# Shaping a minibinder for L-2-amino-thiazoline-4-carboxylic acid hydrolase

This site on bacterial L-2-amino-thiazoline-4-carboxylic acid hydrolase mixes leucines and aromatic rings with lysine, arginine and glutamine side chains. A binder has to cover the nonpolar surface while leaving the neighboring polar groups with partners or access to water.

Target sequence: MSQKEIADFMEKSQINEPATPEEFREAVLGAYKDRTRQIYFIWRKLKELYPEVDANRVIREGSWDFGYYQGLQIAKKYGAENVGPKEALLGQTSRGGLQVFQQEITELDDDKAVKIFHHCPHVEALQELGLAPEEIKMFCRDMLGHCDYAICAAFPNVDIDFPTTIADGEGKGCAMTITRKKEK

Starting binder, 64 residues: MTLQEFFETLDPGEIRYLKAILKAGDLTKDVMDDFDYGGGSFGYGAIDVDDIDLDELAEMLEAQ

The two are predicted to dock like this:
Amino acid sequence: MSQKEIADFMEKSQINEPATPEEFREAVLGAYKDRTRQIYFIWRKLKELYPEVDANRVIREGSWDFGYYQGLQIAKKYGAENVGPKEALLGQTSRGGLQVFQQEITELDDDKAVKIFHHCPHVEALQELGLAPEEIKMFCRDMLGHCDYAICAAFPNVDIDFPTTIADGEGKGCAMTITRKKEK
Amino acid sequence: MTLQEFFETLDPGEIRYLKAILKAGDLTKDVMDDFDYGGGSFGYGAIDVDDIDLDELAEMLEAQ
């Protein structure tokens, strides 16, 4: 590497420019996929080193606790009693999540809010790791996906369901469906 | 970053998302804070939410 090449590299490395929208999207995508890969290898090690431990339950309950923690932050911001379907859907939507999950609002009403995810970095990472479709479905529906249910568990006035997920393999996307609980 | 510069960073899916919120009457500073700053997830953080002129943003979105 020449002195000029070294100087150019150092200058570029010292430039603290804001990320472009493309660079931001790629960084967020990478972070989501890395989270999934790390969880997968921890799950593998639990099964290998501690076969008497229910590794699936560990990941499921960890995903739940993580989602519930996120839900509590939203509840703190809006007041838990004030979180209806609109607030629950919008409060957990970030620009990074929108971009890498390719999310689309299809309903946004006081009693119901629906957001379709057209891509899932978690599924993509598991596919790249070589998991079979049935393993990916188990990982998403039975373990990682509990995060999203747990987010809404922090809100006393809503329910959440996913009638379809990308991991189902039916090409229907993840249909995040949030509904207002009936009053007593 | 200016509001115009921020708007120019939005891709078509983001514009569609924000337009759906606008149509529902839910385009607020709290929603934009969650969108741009992430609200505990991945946000871009490109613009100060307190400085967003929501009427101007709505006009830009409707022009699309």

All structures here are computed, and each mutation's effect is inferred from a prediction of the interface rather than measured. Each variant is built on, and compared with, the working design, meaning the best so far. Target residues are identified as such; all others belong to the binder.

## The helices and the loop after helix 3

What do G13I in helix 2 and G39P in the loop after helix 3 do together?

Result: They are predicted to boost binding, and both are kept. Gly13 only grazes target Leu98, whereas Ile13 rests against target Gln102. Pro39 comes near target Gln70 and Gly91, while Phe42 loses contact with target Tyr32 and Ser94. Added surface or a stiffer loop could be responsible.

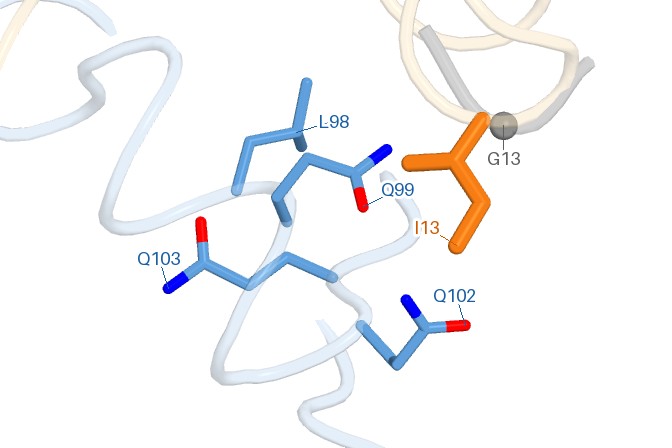
G13I beside target Leu98, Gln99 and Gln102, with the old residue gray, the new one orange and target residues blue. Here and below, any dashes link polar atoms that lie close in one sampled model; the text counts only contacts that most of the models share.

How does an aromatic ring fare in helix 1, as T9F?

Result: The mutation is predicted to be neutral, so Thr9 stays. Threonine's hydrogen bonds to target Arg95 give way to glancing contact. Ser41 gains hydrogen bonds to the target backbone, which may compensate.

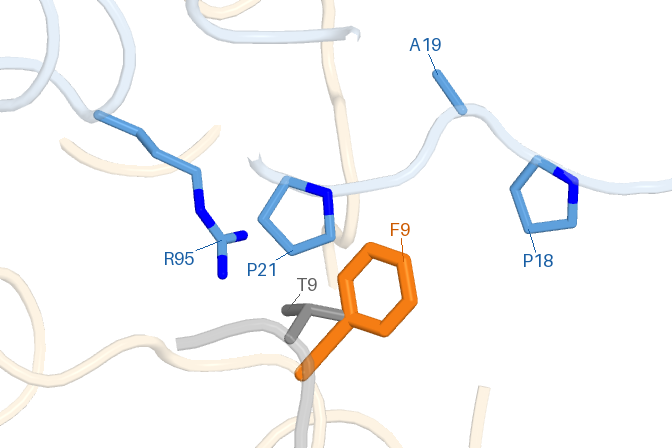
T9F near target Pro21 and Arg95.

What happens when D34G in helix 3 accompanies the loop mutations S41N and Y44F?

Result: This variant scores below the working design and is dropped. Gly34 cannot reproduce aspartate's salt bridge to target Lys77 or its hydrogen bond to target Tyr78. Phe44 leaves the patch that tyrosine covers, formed by target Pro21, Phe24 and Arg95, while position 41 remains marginal. Either loss could explain the decline.

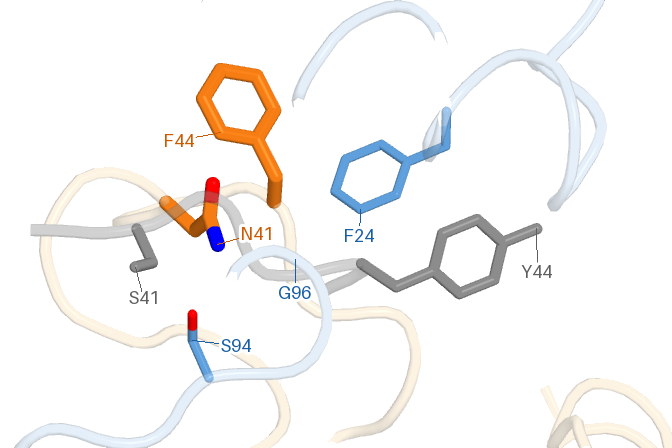
Y44F and S41N near target Phe24, Ser94 and Gly96, with the old binder overlaid on the new pose.

What comes of shortening a helix 2 side chain with I21V?

Result: Valine is predicted to be beneficial and is carried forward. Isoleucine presses against target Leu90, whereas valine lightly meets target Leu90, Ile105 and Leu108. Asp26 now reaches that same Leu90, so the smaller residue may let its neighbors settle closer.

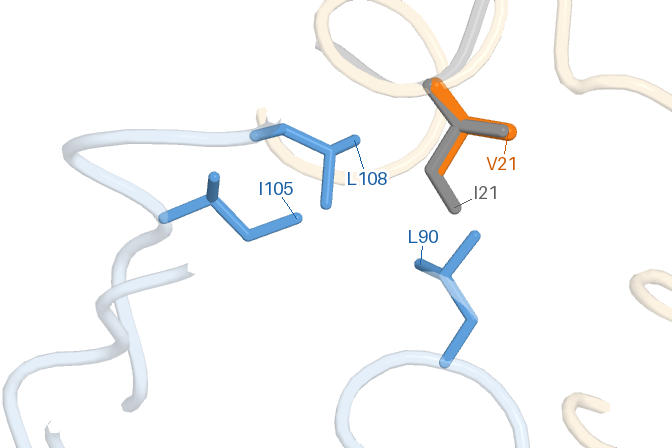
I21V among target Leu90, Ile105 and Leu108.

How do T9S and Y17F, which remove a methyl from helix 1 and a hydroxyl from helix 2, compare?

Result: The pair is predicted to diminish binding sharply and is discarded. Ser9 still hydrogen-bonds to target Arg95, and Phe17, like tyrosine, covers target Leu90, Thr93, Leu98 and Ile105. Glu14 loses packing against target Arg95 and Gln99, but the contacts do not readily explain so large a drop.

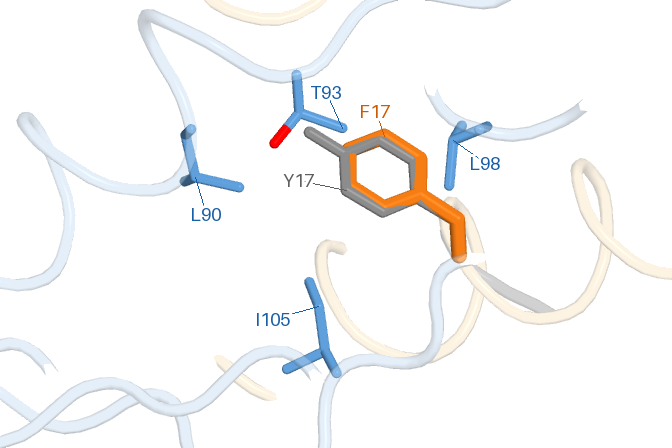
Y17F with target Leu90, Thr93, Leu98 and Ile105.

## Around the target's aromatic residues

What if G40Y and F42I relocate a ring within the loop?

Result: The variant scores about level with the working design, which is unchanged. Tyr40, like glycine, only skims the target. Ile42 trades phenylalanine's contact with target Val28 for a light touch on target Phe24, suggesting that the loop has some latitude here.

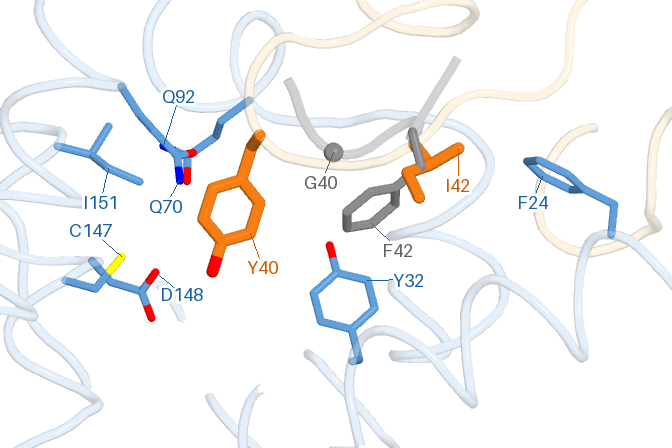
G40Y and F42I with target residues including Phe24, Tyr32 and Gln70.

How does the loop respond to G40V, S41Q and Y44E?

Result: The combination is predicted to be deleterious and is set aside. Val40 remains peripheral, and neither Gln41 nor Glu44 holds a lasting contact. Glutamate probably cannot replace the broad ring that Tyr44 lays against target Phe24 and Arg95, though its effect is not isolated.

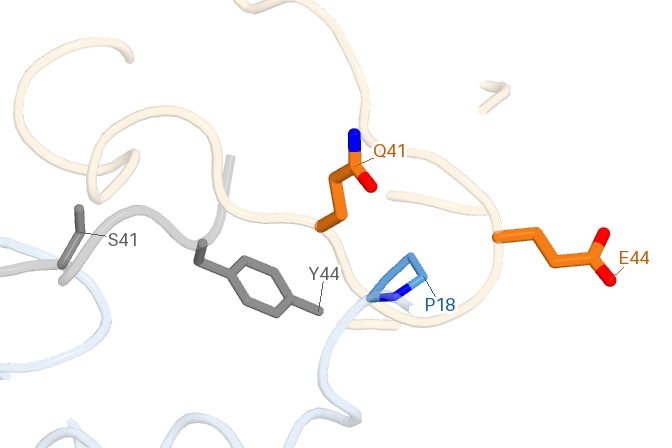
Y44E and S41Q with target Pro18, the old binder superimposed on the new pose.

What follows from Y17V and A20V in helix 2, with F42Y in the loop?

Result: Predicted binding diminishes, and none is kept. Val20 adds contact with target Leu108, and Tyr42 with target Tyr32. Val17, however, no longer reaches target Leu90 and Thr93, a loss of coverage that may outweigh those gains.

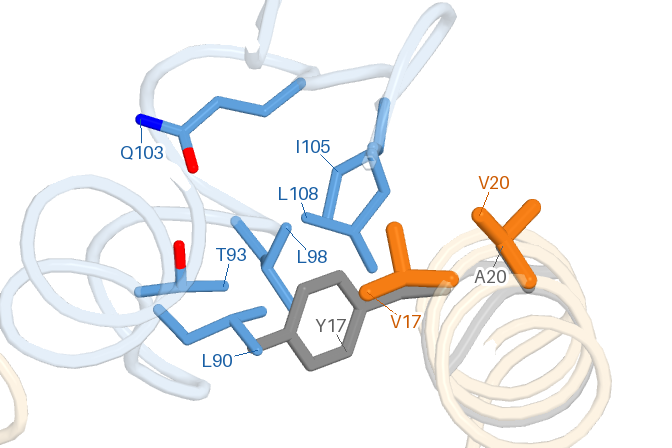
Y17V and A20V facing target Leu90, Thr93, Leu98, Ile105 and Leu108.

## Helices 2 and 3 and their flanking loops

What is the effect of I13R in helix 2, with D11V and D26A in the loops on either side?

Result: This variant scores above the working design and replaces it. Arg13 keeps isoleucine's contact with target Gln102, lies along target Leu98 and hydrogen-bonds to the backbone of target Gln103. Val11 meets target Gln99. The departing aspartates give up salt bridges to target Arg25 and Lys86, which may be worth little if exposed to water. No single mutation can be credited.

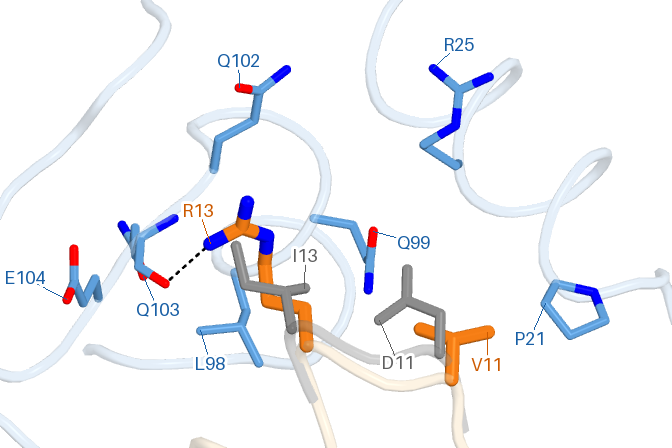
I13R and D11V with target Arg25, Leu98, Gln99, Gln102 and Gln103.

How do larger side chains fare at V31L in helix 3 and Y44W in the loop beyond it?

Result: They are predicted to be deleterious together and are not retained. Leu31 loses valine's contact with target Leu90. Trp44 spreads onto target Thr20 and Pro21 but lacks tyrosine's hydrogen bond to the backbone of target Ala19. Fit may matter more than size at these positions.

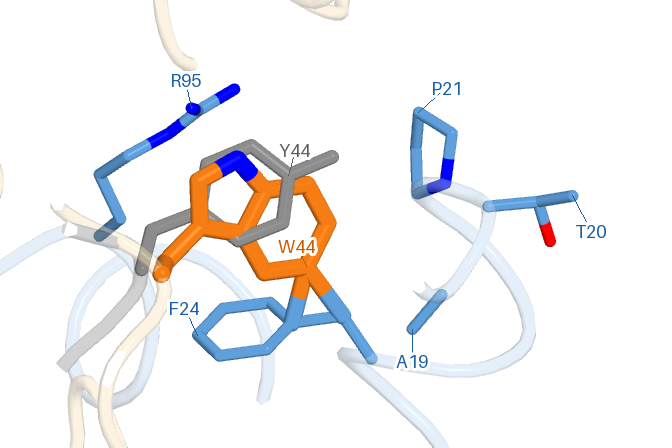
Y44W beside target Ala19, Thr20, Pro21, Phe24 and Arg95.

What about A24L in helix 2, D30S in helix 3 and S41T in the loop?

Result: The variant scores far below the working design and is rejected. Leu24 lies against target Lys86 and Glu87, giving up alanine's contact with target Leu108. Ser30 loses target Tyr78, and Thr41 disengages. The binder shifts, separating Tyr17 and Ala20 from target Ile105, and Val31 from target Leu90. Crowding by the new leucine is one possible cause.

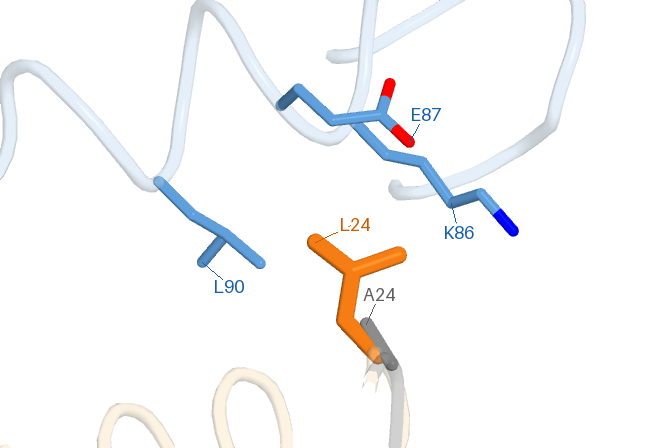
A24L near target Lys86, Glu87 and Leu90, with the old binder overlaid on the new pose.

What does V11M change in the loop before helix 2?

Result: Predicted binding is about the same, and Val11 remains. Methionine reaches target Pro21 as well as target Gln99, without evident benefit. Elsewhere, Asp36 loses its salt bridge to target Arg95.

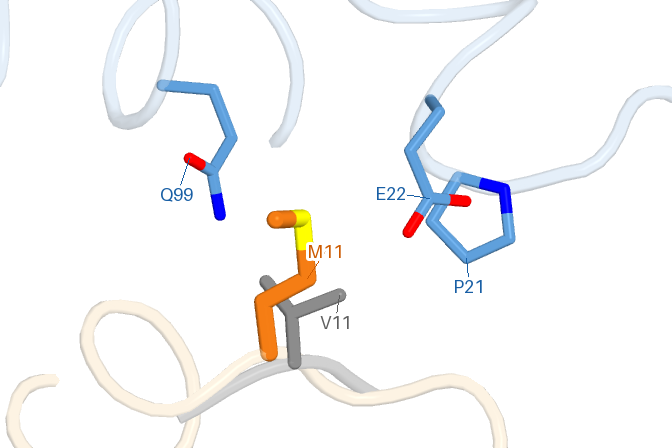
V11M near target Pro21, Glu22 and Gln99.

What happens when D36L removes a charge from helix 3?

Result: Leucine is predicted to boost binding and joins the working design. The salt bridge to target Arg95 becomes a faint contact. Meanwhile, Ser41 gains hydrogen bonds to the backbone of target Arg95 and Gly96, and Tyr44's backbone bonds to that arginine. Removing the aspartate may let the loop seat more favorably.

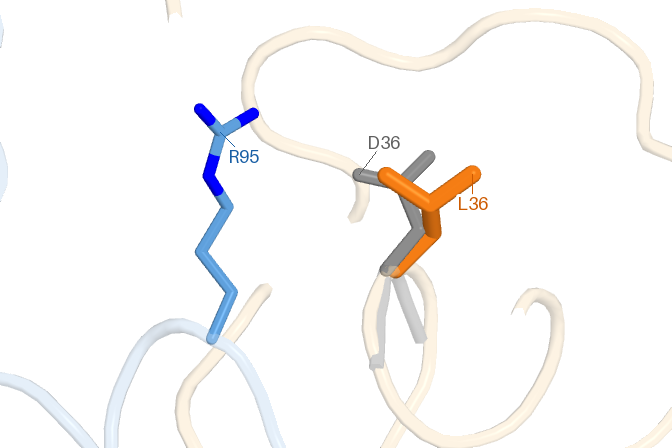
D36L beside target Arg95.

How does a positive charge before helix 2, V11K, compare?

Result: It is predicted to be neutral and is not adopted. Valine, now resting on target Pro21, gives way to a lysine that brushes target Gln99. Together with the methionine variant, this suggests a tolerant position.

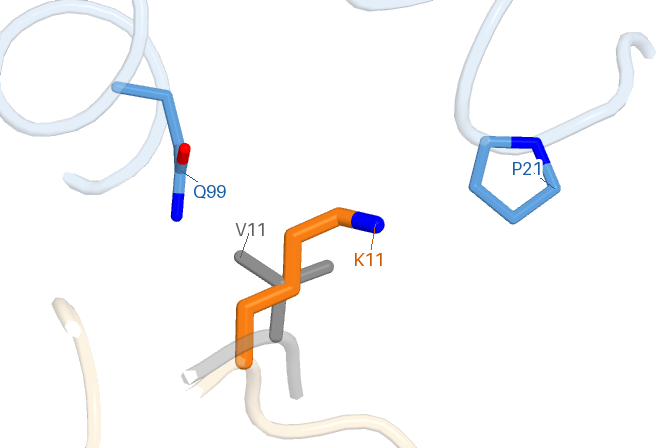
V11K with target Pro21 and Gln99.

What if Y44W is paired with V31F?

Result: This pair scores below the working design, which keeps Val31 and Tyr44. Phe31 retains target Leu90 and adds target Thr93, but Trp44 again lacks the hydrogen bond to target Ala19. Asp34 also loses contact with target Gly91, and Ser41 its bond to target Gly96. Tryptophan is a plausible cause, although it is never tested alone.

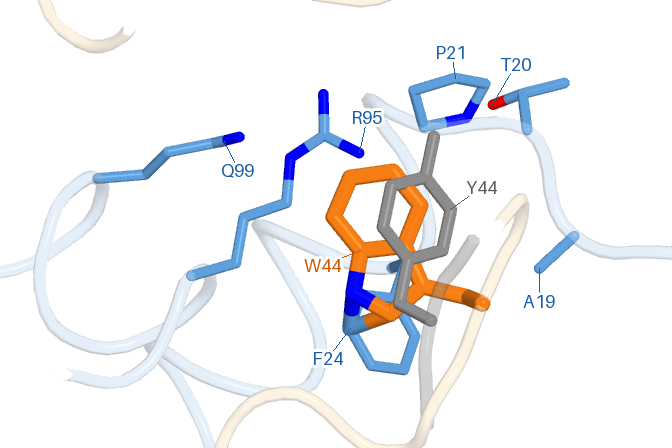
Y44W among target Ala19, Pro21, Phe24 and Arg95.

What does trimming a helix 2 side chain with R13S do?

Result: Serine scores about the same as arginine, so Arg13 stays. Hydrogen bonds to target Gln102 and Gln103 disappear, leaving slight contact with target Leu98. Those bonds may only just repay the cost of ordering and desolvating a long, charged side chain.

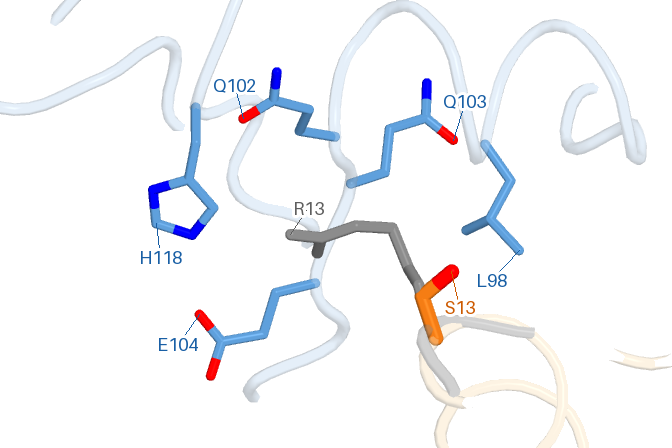
R13S near target Leu98, Gln102 and Gln103.

## The whole interface

The best design overall is the D36L variant, which scores far above the start. It carries D11V, G13R, I21V, D26A, D36L and G39P.

Final sequence: MTLQEFFETLVPREIRYLKAVLKAGALTKDVMDDFLYGPGSFGYGAIDVDDIDLDELAEMLEAQ

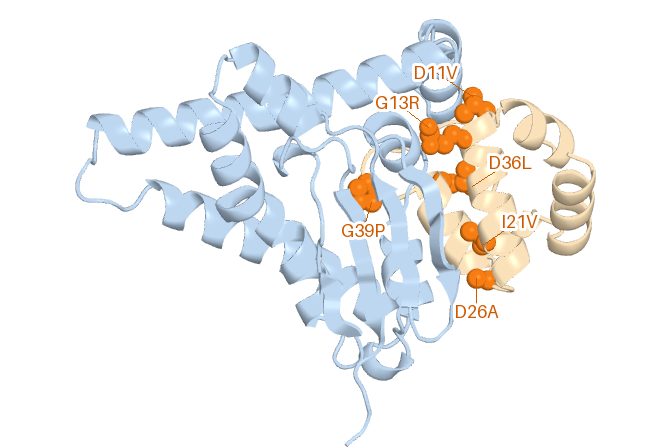
The final complex, with the target pale blue, the binder pale orange and side chains that differ from the start as orange spheres.

The predictions favor a binder that covers target Leu90, Leu98, Ile105 and Leu108 with Tyr17 and small nonpolar residues at 20, 21, 24 and 31. The favored design also sets acidic residues at 30, 33 and 34 beside target Lys77 and Tyr78, and surrounds target Arg95 with Glu14, Phe35, Ser41 and Tyr44. That tyrosine offers both a ring to target Phe24 and a hydroxyl to the backbone of target Ala19. Leucine is preferred to aspartate at 36, while positions 11 and 13 accept varied side chains.

The predictions discourage replacing Tyr17, Asp34 or Tyr44, and enlarging 24, 31 or 41, although these cautions all come from combined mutations. They favor a close fit across the site over extra bulk or the preservation of every salt bridge.